# A nanobody against the strands of a UPF0235 protein

The target, the bacterial UPF0235 protein CfE428DRAFT_3040, presents β-strands on which small aliphatic side chains lie close to charged ones. A binder has to cover the hydrophobic surface while accommodating the acids and bases around it. All structures here are computed, as is every verdict on whether a substitution strengthens, weakens or maintains binding.

Target sequence: MIGKAILRLRIVPNARRSEVVGVHGDAVKVKVQAPAMDGKANEALRDFLAEVLTVPARAVEIVAGEKSRDKVVAIADLETDEARRRLLGKSQP

Starting nanobody: QVQLVESGGGLVQAGGSLRLSCTASGYTSSPFIMAWYRQAPGKERELVAAIIIDGGTDYADSVKGRFTISRDNTKNTVSLQMDSLKPEDTAVYYCNAKQWRDSGPLYEDFWGQGTQVTVSS

Computed backbone of the complex, before any changes:
Amino acid sequence: MIGKAILRLRIVPNARRSEVVGVHGDAVKVKVQAPAMDGKANEALRDFLAEVLTVPARAVEIVAGEKSRDKVVAIADLETDEARRRLLGKSQP
Amino acid sequence: QVQLVESGGGLVQAGGSLRLSCTASGYTSSPFIMAWYRQAPGKERELVAAIIIDGGTDYADSVKGRFTISRDNTKNTVSLQMDSLKPEDTAVYYCNAKQWRDSGPLYEDFWGQGTQVTVSS
């Protein structure tokens, strides 16, 4: 299998807009414009990550912590280091 | 075909400890995540702890500092050490493993049948 990324995220819900705000330990800290416990919040998170990472939304899957602020996300066709770089603004899209 | 078998559940007094174990059989590539979930009657199944193939761990806030997940790749075993148990930890605990797929869904879930943990006050 070529390129699968695993990201740990710490979610800050009820934000005015979705954005990456830095790190929390090994996790990437992400504000989400939605309540964390709503299925729509998870869909909004997937869409936001897909946009920032420049991958299809279907390539983004929440694989652990679906109802938690501490989430694990899998990304198809992308390496973990590159995914982190795109989220934290270390490389240009 | 991956099959997961849990053990180690039981009845314990509040403040006590239990160690859950889950062994994978069926000889597949190592799952990229193994995890423990729990479900109390009338409640939704919730993540308790997860361990990623690179060793990273993730815990529910309610169990941080009390529970420790670990993984033995030579035996394809994941364990959950549960210390300082509380009555609210009472639930059926399920082992979960996720394996990458080459096509279709990104990954496939495998679940154990569950082991009951009951914490008396």

Residues are numbered sequentially along each chain, without an antibody numbering scheme. Each candidate is made from the running best, initially the starting nanobody, and compared with it. Substitutions are always in the binder, and the residues they contact belong to the target.

## The face around target Ile6 and Val63

The first candidate has isoleucine in place of Ala50, a CDR2 residue that grazes Ala64, and glycine in place of Lys98, which packs from CDR3 against Val63. The pair is predicted to be severely damaging, and no reliable pose emerges. Crowding at position 50 or lost packing at 98 could be responsible.

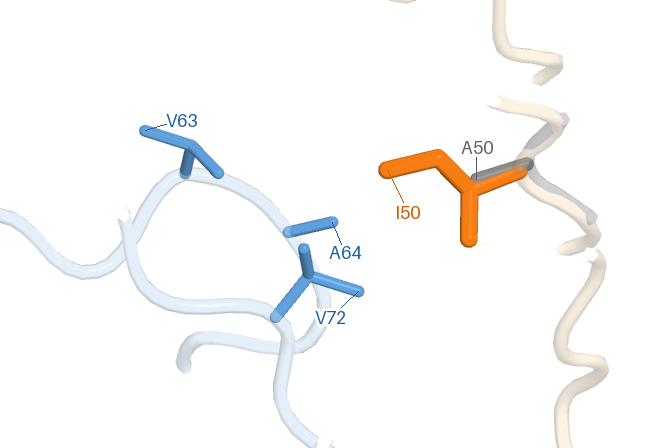
Isoleucine in place of Ala50, overlaid on the earlier pose near target Val63, Ala64 and Val72, with the old side chain gray, the new one orange and the target blue. Each close-up shows one of several predicted models, with close polar atoms joined by dashes; the text goes by what most predictions agree on, which may be fewer bonds.

Next comes proline in place of Ile52, which rests against Ile6 and Arg8 from CDR2. This is predicted to be damaging, and the complex cannot be placed with confidence. Proline has less reach and constrains the backbone, either of which may disturb the fit.

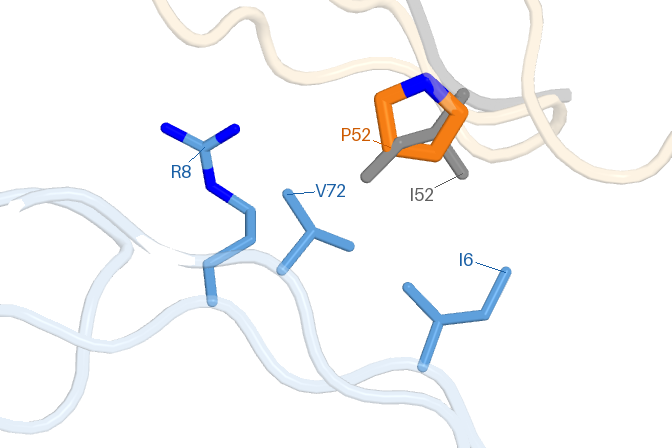
Proline in place of Ile52, beside target Ile6, Arg8 and Val72.

In CDR1, Phe32 spans Ile6 and Val63. Leucine in its place is predicted to be highly damaging, leaving the binding mode uncertain. Leucine is still hydrophobic, so the ring's breadth or flatness probably matters.

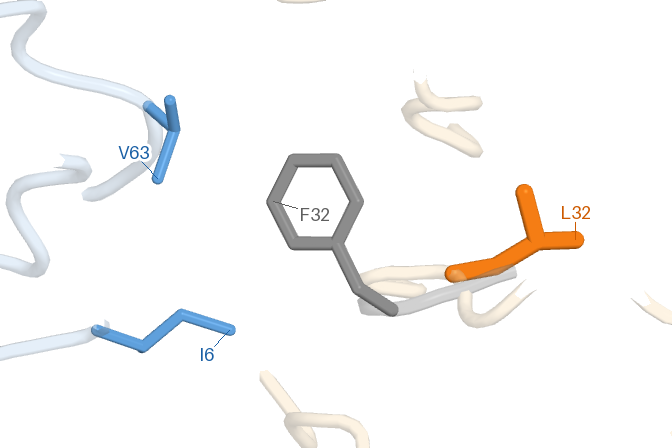
Leucine in place of Phe32, with target Ile6 and Val63.

Asparagine in place of Ile52 puts an amide where the hydrocarbon meets Ile6 and Arg8. The prediction is strongly damaging, without a dependable pose. A polar group is presumably a poor partner for Ile6.

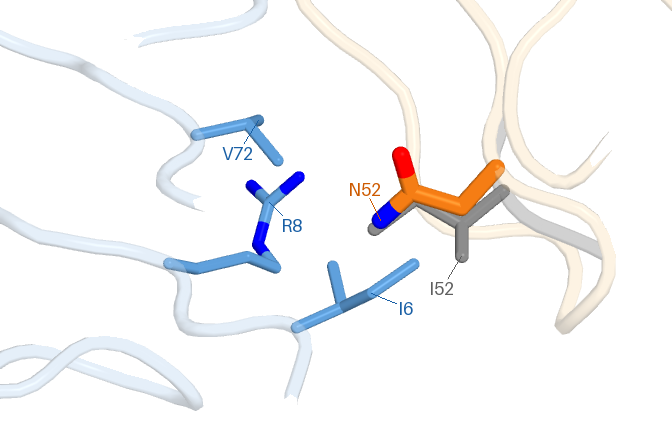
Asparagine in place of Ile52, near target Ile6, Arg8 and Val72.

A CDR3 candidate combines aspartate in place of Lys98, which contacts Val63, with valine in place of Tyr107, which lies on Glu61 and Val63. Together they are predicted to be very damaging, and no convincing complex forms. An acid near Glu61 and the loss of a ring are both plausible causes.

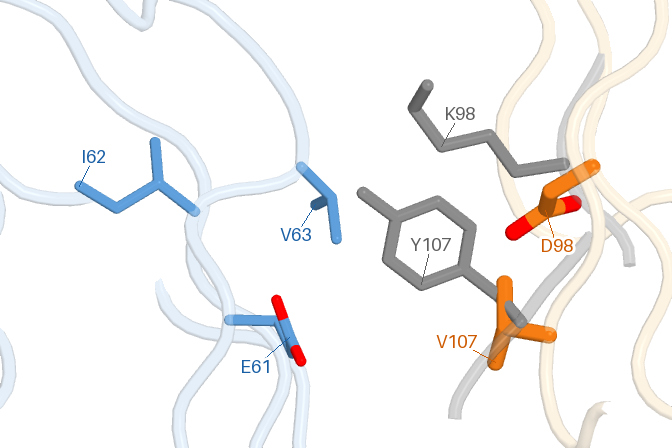
Valine in place of Tyr107 and aspartate in place of Lys98, overlaid on the earlier pose by target Glu61, Ile62 and Val63.

Methionine in place of Phe32 offers Ile6 and Val63 a flexible chain where they had a ring. It is predicted to be severely damaging, with the pose unresolved. As with leucine, hydrophobicity alone seems insufficient here.

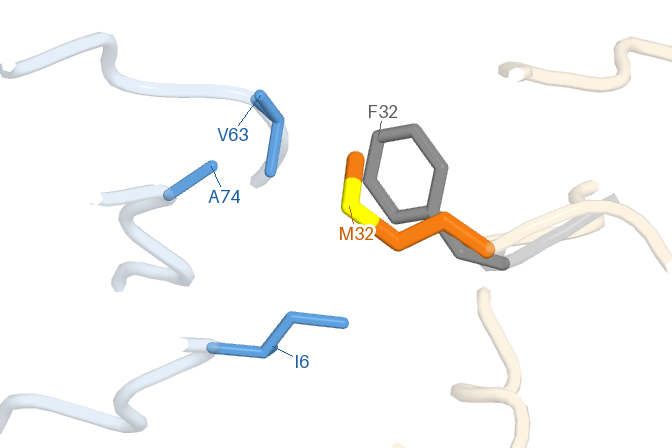
Methionine in place of Phe32, among target Ile6, Val63 and Ala74.

Leucine in place of Ile52, the partner of Ile6 and Arg8, comes with aspartate in place of Tyr107, the partner of Glu61 and Val63. A heavily damaging effect is predicted, and no pose is trustworthy. Aspartate might repel Glu61, but the altered branching at position 52 cannot be excluded. The starting nanobody remains the running best.

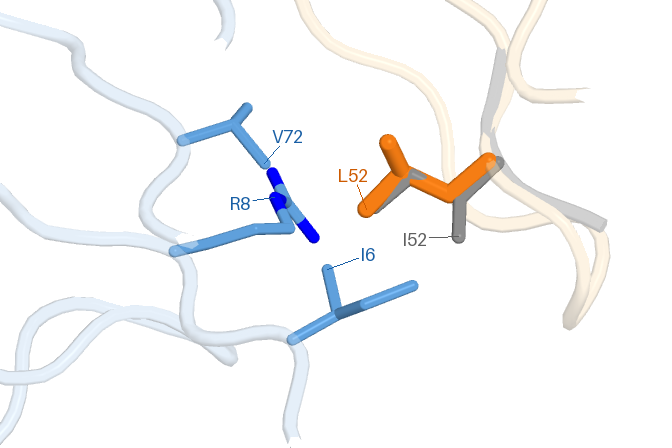
Leucine in place of Ile52, overlaid on the earlier pose with target Ile6, Arg8 and Val72.

## The region of target Arg8 and Asp70

CDR2's Asp58 packs on Val72 and sits near the similarly charged Asp70. Asparagine in its place is predicted to be advantageous and enters the running best. The amide keeps the Val72 contact, packs against Asp70 and hydrogen-bonds to that residue's backbone. The likely gain is a repulsion exchanged for a hydrogen bond, with almost no change in size.

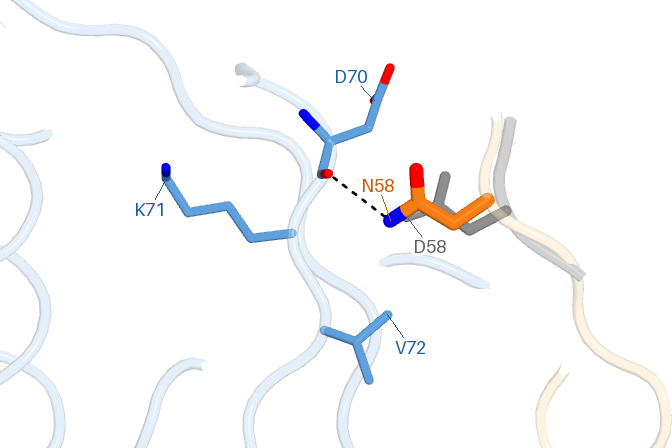
Asparagine in place of Asp58, beside target Asp70, Lys71 and Val72.

Arginine in place of Gly56 adds a long side chain where CDR2 only brushes Arg8. This too is predicted to be advantageous, and it is carried forward. Arg56 hydrogen-bonds to the backbone of Ile6 and packs on Arg8 and Asp26, while the binder's Asn58 gains a hydrogen bond to Arg8. Its reach seems to extend the interface, and nearby Asp26 may help accommodate its charge.

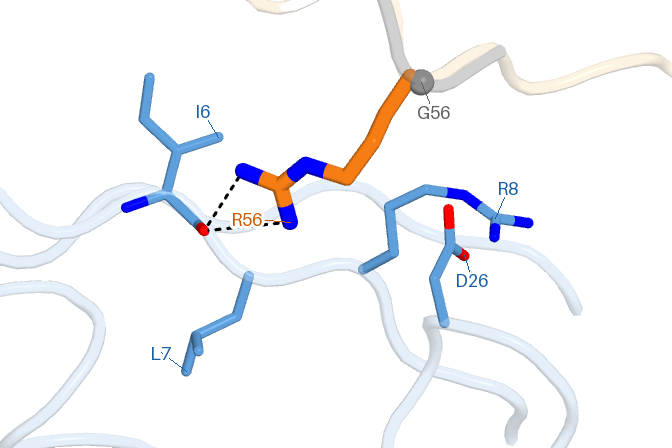
Arginine in place of Gly56, with target Ile6, Leu7, Arg8 and Asp26.

Across the interface, CDR3's Trp100 covers Lys4, Ile6 and Ala74. With glutamine in its place, the change is predicted to be strongly damaging, and the model finds no secure pose. A narrow polar chain probably cannot cover this largely nonpolar patch.

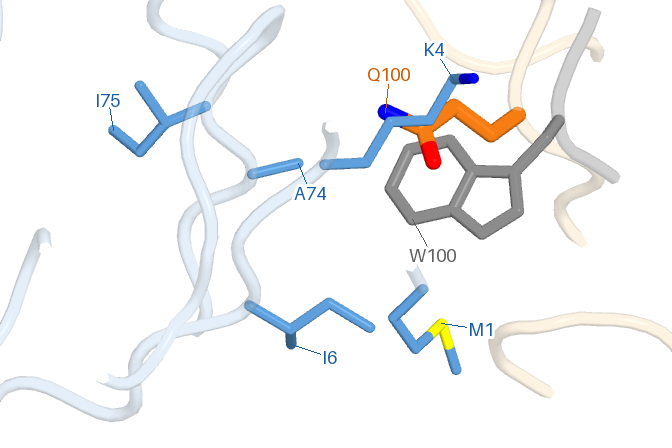
Glutamine in place of Trp100, overlaid on the earlier pose near target Lys4, Ile6 and Ala74.

Tyrosine in place of Asn58 alters a residue that hydrogen-bonds to Arg8 and the Asp70 backbone and packs on Asp70 and Val72. The predicted effect is very damaging. Tyrosine still touches Asp70 and hydrogen-bonds to Ser68, but loses the other contacts. The binder's Ile33 also leaves Val72, and its Thr57 loses a backbone hydrogen bond to Arg8, suggesting that the ring displaces the surrounding interface.

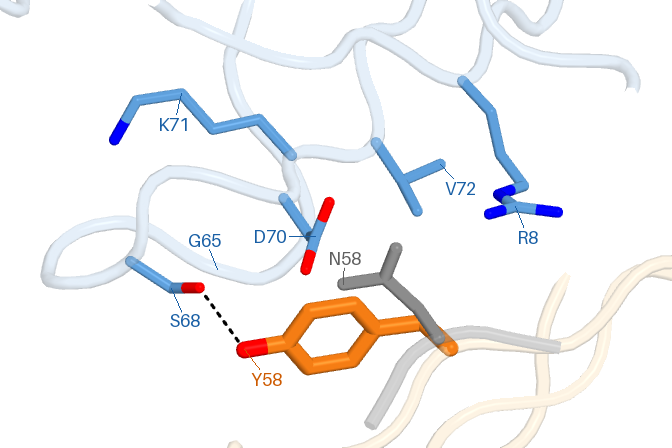
Tyrosine in place of Asn58, among target Arg8, Ser68, Asp70 and Val72.

Another candidate has glutamine in place of Arg56, which engages Ile6, Arg8 and Asp26, and aspartate in place of Thr57, which makes the backbone hydrogen bond to Arg8. The combination is predicted to be damaging. Gln56 packs on Arg8 and hydrogen-bonds to it but misses Ile6 and Asp26, and Asp57 makes only glancing contact with Arg8. The binder's Asn58 loses its bond to Arg8 as well. The network appears weakened, though neither substitution can be singled out.

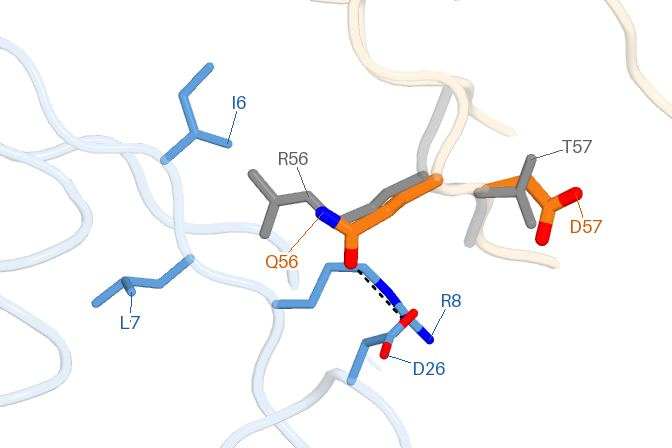
Glutamine in place of Arg56 and aspartate in place of Thr57, by target Ile6, Arg8 and Asp26.

Aspartate in place of Asn58 restores the original acid at the contact with Arg8, Asp70 and Val72, now with Arg56 present. It is predicted to be highly damaging and yields no credible pose. Renewed repulsion from Asp70 is a likely contributor.

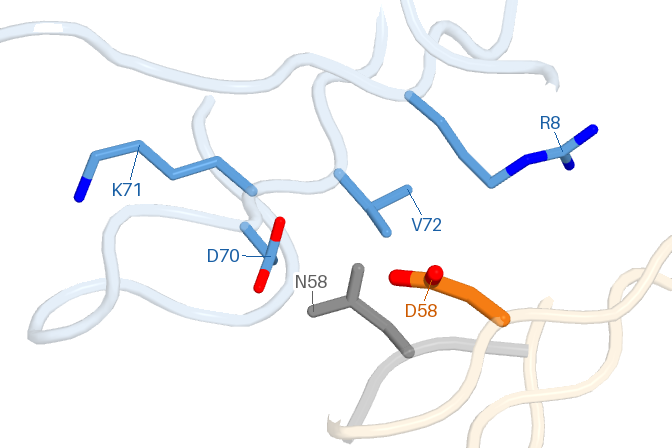
Aspartate in place of Asn58, near target Arg8, Asp70 and Val72.

Tryptophan in place of Thr57, at the backbone bond to Arg8, is paired with aspartate in place of Trp100, over Lys4, Ile6 and Ala74. This candidate is predicted to be severely damaging, its orientation undetermined. Aspartate would fit the poor showing of glutamine at position 100, but bulk at 57 may also matter. The running best keeps Asn58 and Arg56.

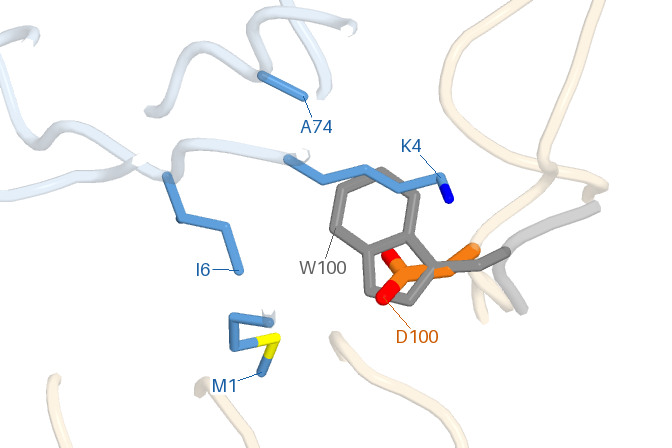
Aspartate in place of Trp100, overlaid on the earlier pose with target Lys4, Ile6 and Ala74.

## The strand bearing target Val72 and Ala74

Leucine in place of CDR1's Ile33, which now packs on Val72, accompanies phenylalanine in place of Trp100, on Lys4, Ile6 and Ala74. The pair is predicted to be advantageous, and both join the running best. Leu33 packs on Val63 instead, while Phe100 retains the tryptophan's partners and adds Met1. Better hydrophobic fit is a reasonable explanation, but the credit cannot be divided.

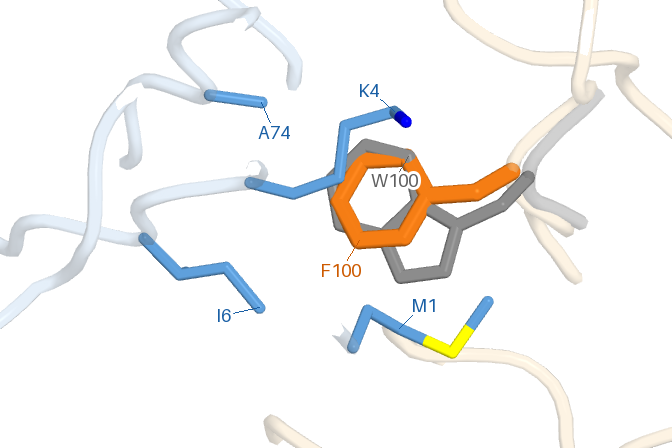
Phenylalanine in place of Trp100, with target Met1, Lys4, Ile6 and Ala74.

On this background, aspartate is again tried in place of Asn58, which still engages Arg8, Asp70 and Val72. The substitution is predicted to be strongly damaging. This time there is a pose, in which the acid lies close to Asp70 and the amide's hydrogen bonds and packing are gone. This supports repulsion as a cause.

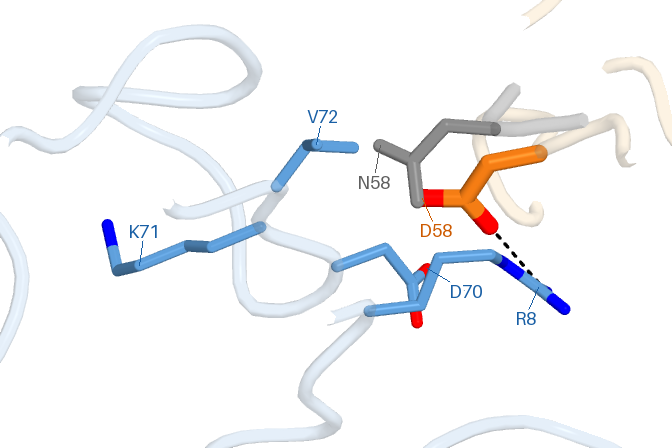
Aspartate in place of Asn58, beside target Arg8, Asp70 and Val72.

Ile52 now touches Val72 as well as Ile6 and Arg8. Tryptophan in its place is predicted to be very damaging, and no pose is well supported. The indole is probably too large for the space that isoleucine fills.

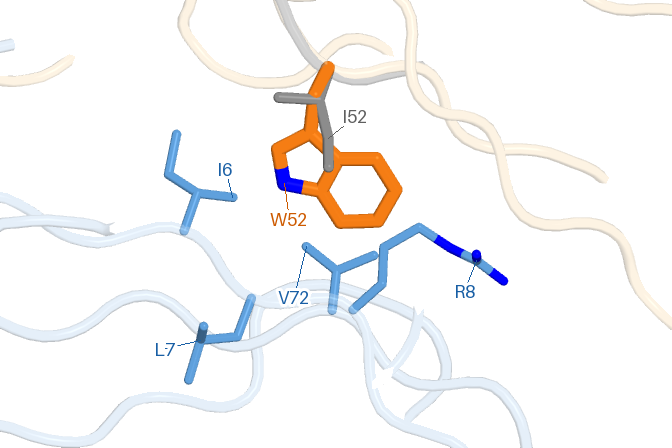
Tryptophan in place of Ile52, overlaid on the earlier pose near target Ile6, Arg8 and Val72.

## The interface as a whole

The best design overall carries Leu33, Arg56, Asn58 and Phe100. It is predicted to be greatly advantageous relative to the starting nanobody, and its interface is modelled with confidence.

Final sequence: QVQLVESGGGLVQAGGSLRLSCTASGYTSSPFLMAWYRQAPGKERELVAAIIIDGRTNYADSVKGRFTISRDNTKNTVSLQMDSLKPEDTAVYYCNAKQFRDSGPLYEDFWGQGTQVTVSS

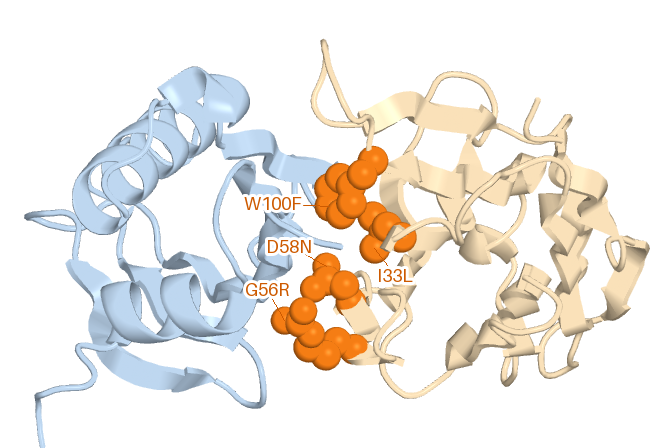
The final complex, with the target pale blue, the binder pale orange and side chains that differ from the start as orange spheres.

The predictions favor well-fitted hydrophobic side chains over the target's Ile6, Val63, Val72 and Ala74. In the binder, that means aromatic rings at 32 and 100, isoleucine at 52 and an aliphatic residue at 33. Binder Lys98 and Tyr107 also cover Val63 and seem worth keeping, although they were changed only in pairs. The framework supplies modelled salt bridges, untested by substitution, from Glu44, Asp61 and Lys64 to the target's Lys67, Arg69 and Asp70, respectively.

At the polar edge, the predictions favor a long arginine at binder position 56 reaching the target's Ile6 backbone, a preserved backbone bond from Thr57 to Arg8, and a small neutral amide at 58 linking Arg8 and Asp70. They disfavor an acid or a bulky ring at 58, leucine or methionine at 32, proline, an amide or an indole at 52, and a small polar side chain at 100.